A tyrosine on a β-strand is the landmark of this site on the DUF2147 domain-containing protein, with charged residues around it and a loop rich in glycine and isoleucine nearby.

The target sequence is: MKKYLLLILFSFYSVHSFASDKLHGSVWKTIDDATNQPRALVRFNQDKNGNLSANIEKILVPSEANKCTMCEGTYKNKSLVGLTIVKNLKSVGQNKYDKGSILDPQSDKTYRFSLTVSPDGEKLTARGYIGISAIGRNQTWYRVK

The starting design, a 72-residue minibinder, is: NKLIKELEELVEIASKDFNSEVNERITKTLEEIQENYDKLSEEDKKKFAELVQKLKYYVEKHISIFSYHSSQ

Folding the sequences together gives this model.
Amino acid sequence: MKKYLLLILFSFYSVHSFASDKLHGSVWKTIDDATNQPRALVRFNQDKNGNLSANIEKILVPSEANKCTMCEGTYKNKSLVGLTIVKNLKSVGQNKYDKGSILDPQSDKTYRFSLTVSPDGEKLTARGYIGISAIGRNQTWYRVK
Amino acid sequence: NKLIKELEELVEIASKDFNSEVNERITKTLEEIQENYDKLSEEDKKKFAELVQKLKYYVEKHISIFSYHSSQ
Repeated sequence: MKKYLLLILFSFYSVHSFASDKLHGSVWKTIDDATNQPRALVRFNQDKNGNLSANIEKILVPSEANKCTMCEGTYKNKSLVGLTIVKNLKSVGQNKYDKGSILDPQSDKTYRFSLTVSPDGEKLTARGYIGISAIGRNQTWYRVK
Repeated sequence: NKLIKELEELVEIASKDFNSEVNERITKTLEEIQENYDKLSEEDKKKFAELVQKLKYYVEKHISIFSYHSSQ
């Protein structure tokens, strides 16, 4: 029995297929569409199924850093740091992700979510949408890490 | 058309109280309409386009992801 352990090891498929997505661990600066000012740092994380999520790592607007005074629902007067805003985002091609959801904590609304990373990896186009991607809005995020 | 009427009702609900349940219902209804688009009358196709434009308007108004206007 001990003499056959080498055969078992030889037939073992490599499980070194830890394939981190390029978004995993990345940090992105969001820009307020209306003011063109930095708003938050958001970190992406990949789970064991390969799905991506993202959480608010930091609020860059000083008057809102400790609590969201502009929020209208669940998050009114609450800190947003640590809040998961992107869930279940899937890789659907090179630099392309779709089928996720994004929470806007200010409005307390959730939208379908897609994004495309620029070829140089320094920007992404985030899109929140309803139903089909044609019914949505874009925002550019800038890589920090 | 039943799907168009359902979409119209959902668009009205969304203008008052948009949430993830309403979004999912709109998504399913849009997908069914798209699958059956060629079977829609010209009148229903016009109404569908009108409802999509209303949704685009409310998305522009409501999707202010991380938009703080107080800094102006």

That tyrosine is the target's Y111, and the loop includes its I130, G131, I132 and I135. Every structure and change in binding described here is a computational prediction, and none has been observed experimentally. Each mutant is made from, and compared with, the best design so far, which I call the baseline. The first baseline is the starting design, which the model cannot place reliably on the target.

I65S replaces an isoleucine in the binder's C-terminal loop, whose partners are as yet undefined. The substitution is predicted to be neutral. With serine the binder still has no dependable placement, so there are no contacts to interpret.

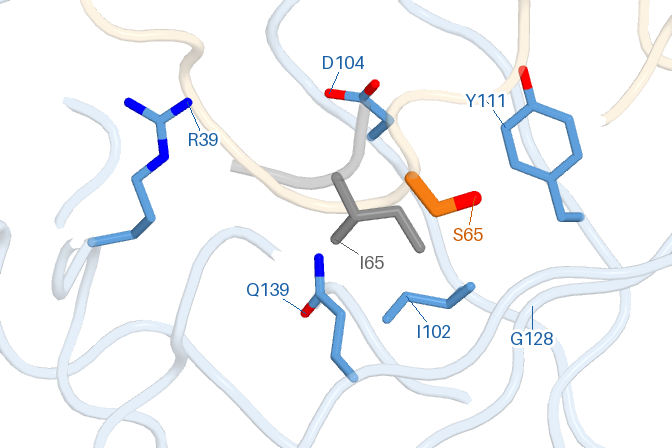
I65S, with the old side chain in gray, the new one in orange, and target residues including I102, Y111 and Q139 in blue. Only one of the repeated predictions is pictured each time, with dashes for its possible hydrogen bonds; the discussion ignores those that don't recur across predictions.

Next door, F66K trades an aromatic ring, also without assigned partners, for a positive charge. This mutant is less likely to bind, by the model. Losing hydrophobic surface may be the cost, but the docking is too uncertain to tell.

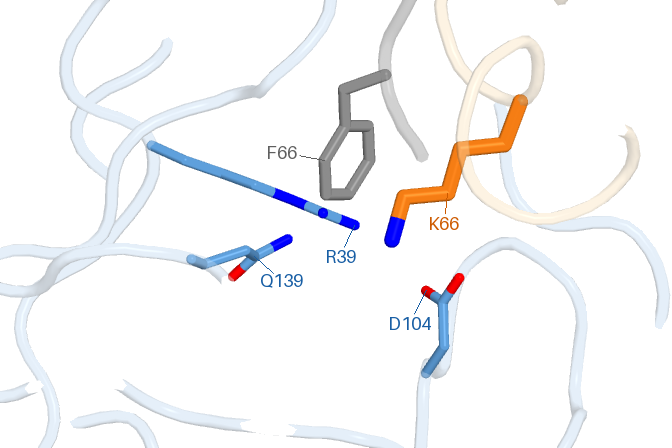
F66K near target R39, D104 and Q139, with the old binder overlaid on the new pose.

In the binder's third helix, K56L removes a lysine whose contacts are likewise unknown. Predicted binding stays about the same. The leucine rests against target I135, a reasonable hydrophobic pairing that is apparently insufficient by itself.

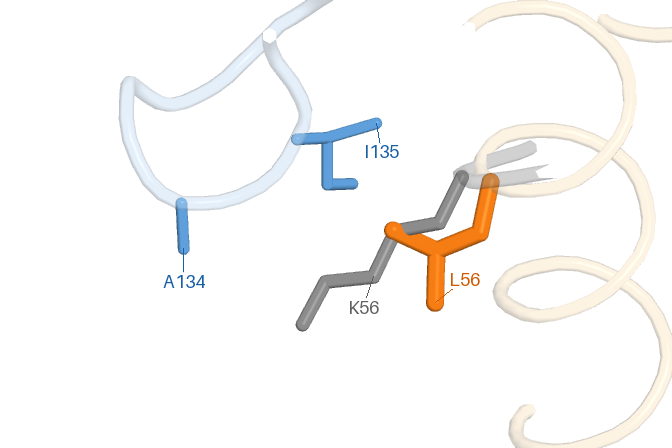
K56L beside target A134 and I135.

S67D puts an acid in the binder's loop, in place of a serine with no established partner. The computed effect is neutral. The aspartate lies near target D32 and D33, where like charges should repel, though such a poorly placed baseline may have little to lose.

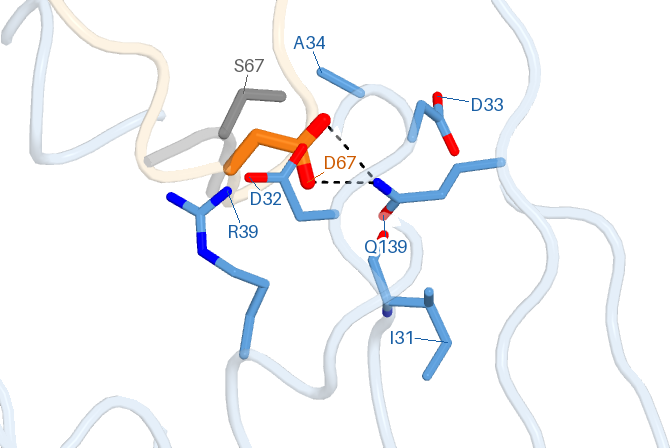
S67D with target D32, D33 and R39.

V59D changes a third-helix valine, again without defined contacts, to aspartate. It is computed to be unfavorable. No reliable pose emerges, so a penalty for putting charge in hydrophobic surroundings is only a guess.

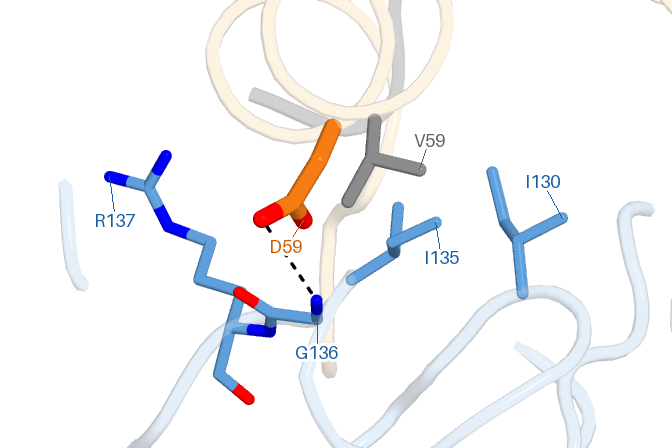
V59D with target I130, I135, G136 and R137.

S64N swaps the hydroxyl of another unplaced loop serine for an amide. It is predicted to strengthen binding greatly, and this mutant becomes the baseline. The binder now has a defined pose, yet the asparagine only grazes target D104 and Y111. Those contacts cannot explain so large a gain; perhaps asparagine favors a loop shape that presents its neighbors to the target.

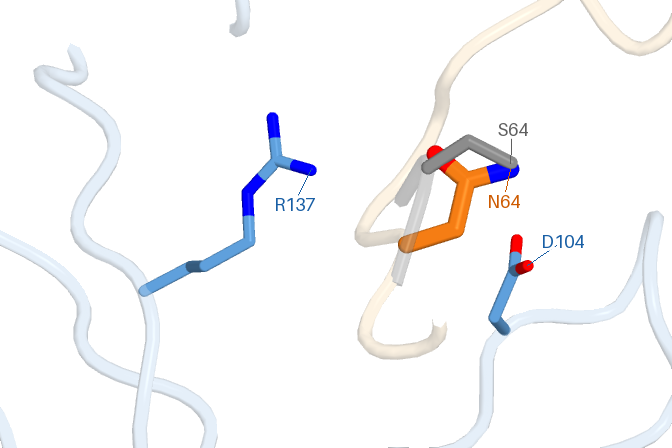
S64N with target D104 and R137.

In this baseline, binder S67 makes a backbone hydrogen bond to target Q106, and S67H puts an imidazole there. The predicted effect is strongly negative. Histidine merely brushes target D32, R39, D104 and Q106, the hydrogen bond is gone, and binder I63 loses target G128. The ring probably disturbs a loop that is now seated, as it was not when aspartate was tried.

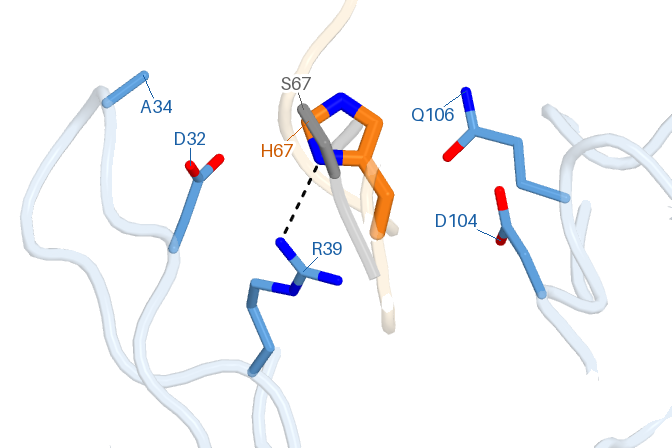
S67H among target D32, R39, D104 and Q106.

H62E alters the end of the third helix, where the histidine has a backbone hydrogen bond to target Y111. Binding is predicted to be essentially unchanged, so histidine stays. Glutamate keeps that bond and adds a salt bridge to target K109, while binder N23 gains a hydrogen bond to the backbone of target T110. The cost of desolvating these polar groups may offset their pairing.

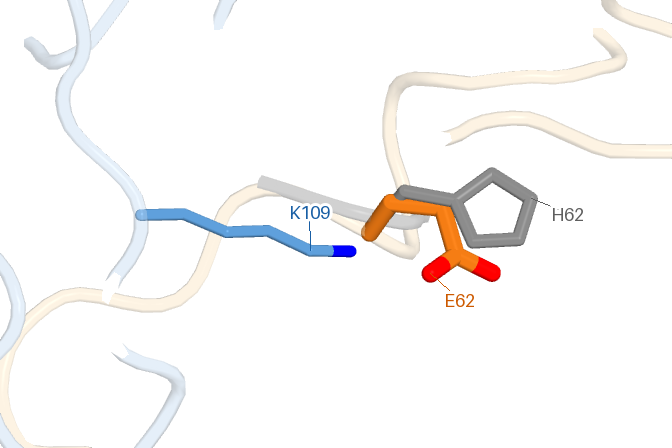
H62E beside target K109.

E60Y replaces a third-helix glutamate that lies against target I135 and G136 and hydrogen-bonds to the latter's backbone. The substitution is predicted to weaken binding. Tyrosine leans on target R137 instead, and binder I65 picks up target G128, but these seem a poor exchange for the glutamate's hold on the backbone.

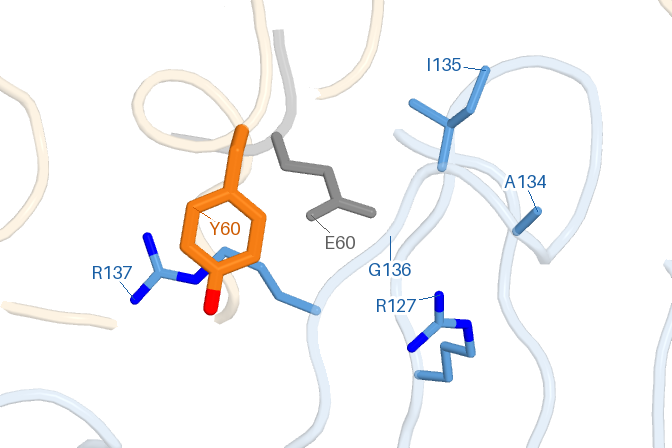
E60Y with target I135, G136 and R137.

I65D returns to the loop isoleucine, which now makes a backbone hydrogen bond to target Q139. It is predicted to be highly deleterious. The model can no longer settle on a pose, suggesting that a carboxylate is badly accommodated here. Serine was tolerated earlier, but in a design with no defined pose to lose.

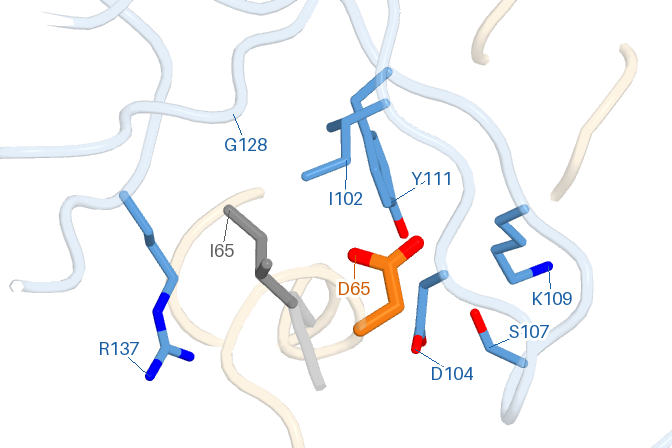
I65D, with the mutant overlaid on the earlier design's pose, near target I102, D104, Y111 and G128.

I63Y enlarges a binder loop residue nestled among target Y111, G128, Y129, I130, G136 and R137. By the model, this mutant is far less likely to bind. Tyrosine retains only Y111, and the pose shifts. Binder F18, I26 and V59 gain contacts, but binder E31, Q34 and E60 part from target R112, I132 and I135, respectively. I read this as a recess that fits isoleucine and cannot take a long aromatic ring.

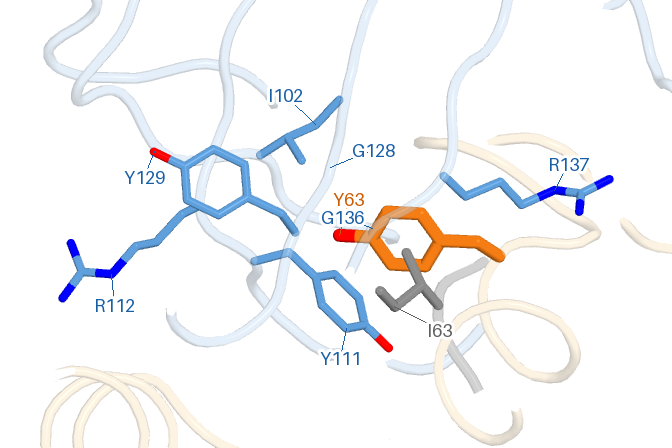
I63Y with target Y111, G128, Y129 and R137.

H62V puts a β-branched residue at the helix end, in place of the histidine with the backbone bond to target Y111. The predicted effect is negative. Valine hardly reaches Y111, and although binder F66 gains target A40, binder E60 loses target I135 and G136, and binder I63 loses target G128. Since histidine and glutamate both support the backbone bond, branching may distort the main chain here.

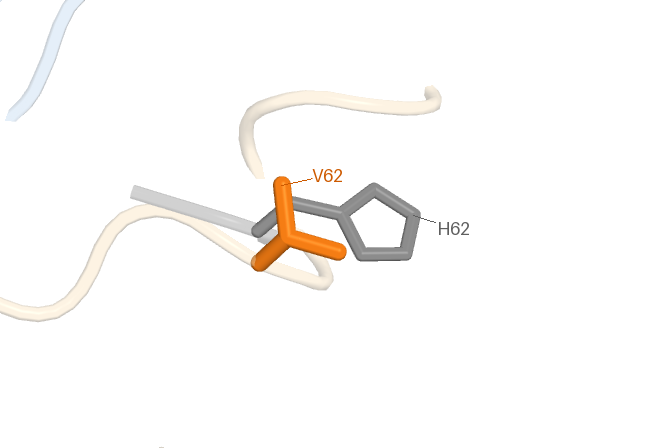
H62V, with no target residue close enough to be drawn.

Farther along the binder's tail, H69T replaces a histidine resting on target A34 and T35. The change is computed to be neutral and is not kept. Threonine retains A34, binder E31 gains target G131, and binder F66 exchanges target R39 and I85 for A40. The gains and losses appear to cancel.

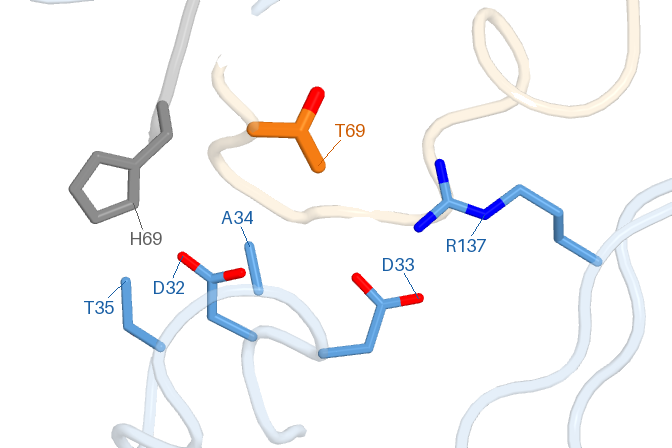
H69T near target D33, A34 and T35.

E31H, in the second helix, replaces the glutamate that forms a salt bridge with target R112. It is predicted to weaken binding sharply. Histidine only skims target G131 and I132; binder V59 takes over from E60 at target I135 and G136, and binder I63 loses target G128. The charge pair probably helps hold this helix in register.

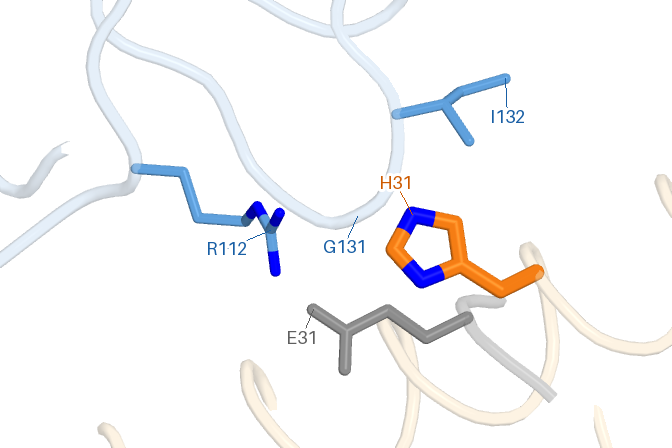
E31H with target R112, G131 and I132.

Y68F removes the hydroxyl from a loop tyrosine that lies against target R39 and E64, hydrogen-bonds to R39, and makes backbone hydrogen bonds to target D32 and Q106. It is computed to be favorable and joins S64N in the baseline. In a shifted pose, phenylalanine settles among target A40, I56, I59, L80 and P105, with backbone bonds to target R39 and D104. Binder V59 and E60 gain backbone bonds to target R137, although E60 releases target I135 and G136. Without its hydroxyl, the ring can presumably enter a nonpolar patch more cheaply.

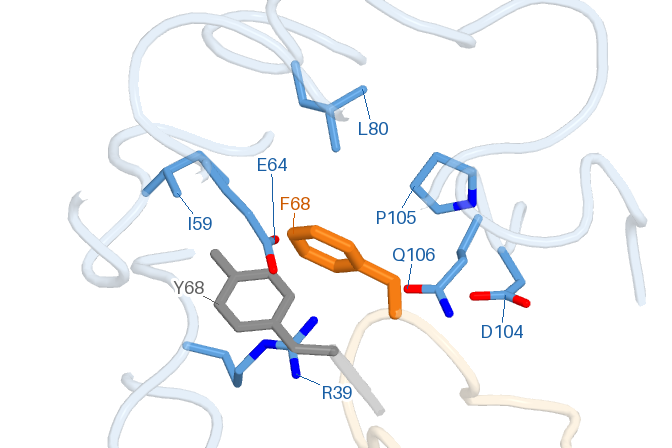
Y68F near target R39, I59, L80 and P105, with the old binder overlaid on the new pose.

L30Y changes a second-helix leucine that fits against target G131, I132 and I135. The substitution is computed to be very unfavorable. The binder loses any reliable placement, plausibly because the rigid, larger ring cannot fit between the helix and the target's loop.

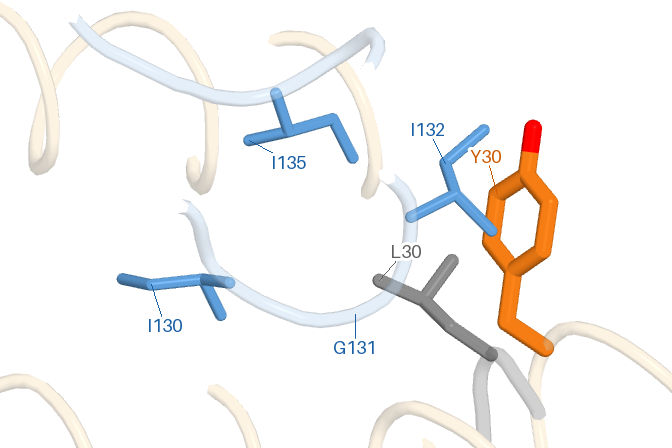
L30Y with target I130, G131, I132 and I135.

I65Y puts an aromatic ring where the isoleucine, in the present baseline, contacts target Y111, G128, G136 and R137. Its predicted effect is large and negative. Tyrosine makes only glancing contact with target D104 and Y111. As the pose moves, binder V59 gains target G136, but binder V52 loses target I132, and binder V59 and F66 lose target R137. Together with the aspartate result, this suggests that the docked loop needs a compact hydrophobic residue here.

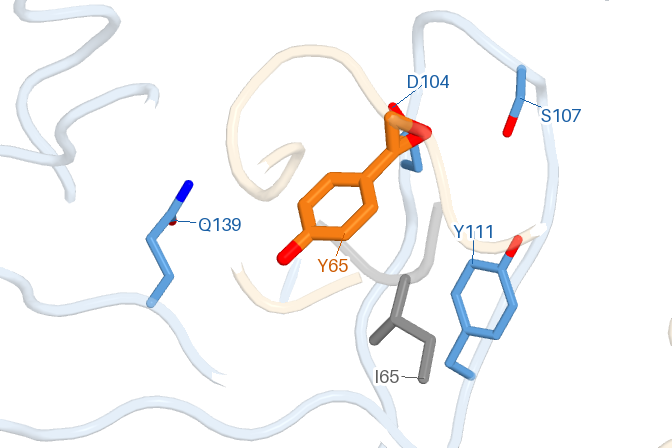
I65Y near target D104, Y111 and Q139, with the old binder overlaid on the new pose.

S20K lengthens a second-helix serine that just reaches target K109. It is predicted to be beneficial and is carried into the baseline. Lysine only lightly touches target D108 and K109, while binder L30 gains target I130. Attraction to D108 may contribute, but no salt bridge is modelled in this mutant, so the reason is uncertain.

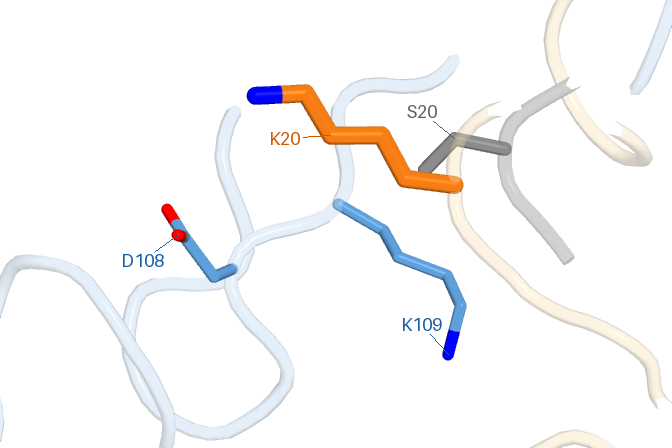
S20K beside target D108 and K109.

I26L moves the branch point of a second-helix side chain that sits against target I130. The mutant is more likely to bind, by the model, and becomes the baseline. Leucine itself scarcely touches I130, but the pose shifts: binder K20 forms a salt bridge with target D108, binder L30 meets target I132, and binder K56 hydrogen-bonds to the backbone of target A134. Binder V59 and E60 give up their backbone bonds to target R137, and V59 leaves target I135. The benefit looks indirect, perhaps from better seating of the helix.

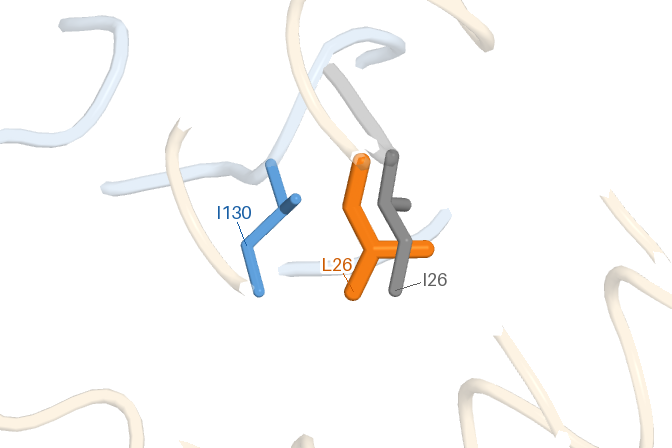
I26L beside target I130.

The best design overall carries S20K, I26L, S64N and Y68F. It has a confidently modelled interface and is predicted to bind far better than the start.

Its sequence is: NKLIKELEELVEIASKDFNKEVNERLTKTLEEIQENYDKLSEEDKKKFAELVQKLKYYVEKHINIFSFHSSQ

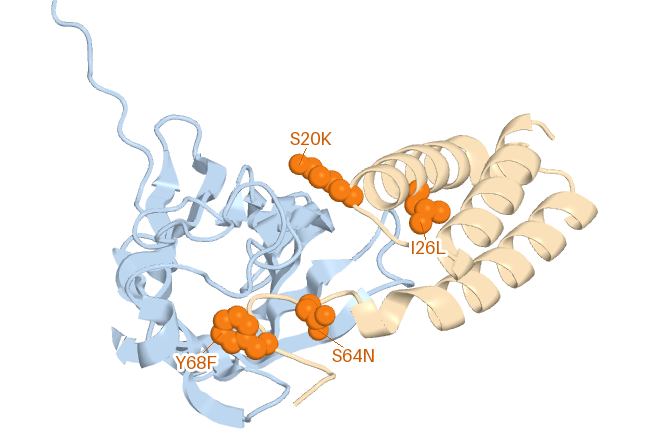
The whole final complex, with the target in pale blue, the binder in pale orange, and the side chains changed by S20K, I26L, S64N and Y68F as orange spheres.

What the predictions favor against this target is aliphatic coverage of its I130, I132 and I135, supplied by binder L30, V52, L55 and I63, with I63 also meeting target Y111. Binder I65 extends that surface to target I102, R127 and G128 and makes a backbone bond to target Q139. The nonpolar patch around target A40, I56 and P105 suits a phenylalanine; in the final pose binder F66 fills it, while F68 rests on target R39. Asparagine is favored at binder position 64, where it ends up hydrogen-bonded to target R137, and leucine at position 26, despite little direct contact.

Around that core, the model favors binder E31 opposite target R112, binder K20 opposite target D108, and binder E60 on the backbone of target G136. On the binder, the predictions argue against tyrosine at 30, 60, 63 or 65, histidine at 31 or 67, valine at 62 and aspartate at 65, and, with less structural support, against aspartate at 59 or lysine at 66. The preferred pattern is compact hydrophobic side chains at the center and matched polar partners at the rim, without added bulk where the fit is already close.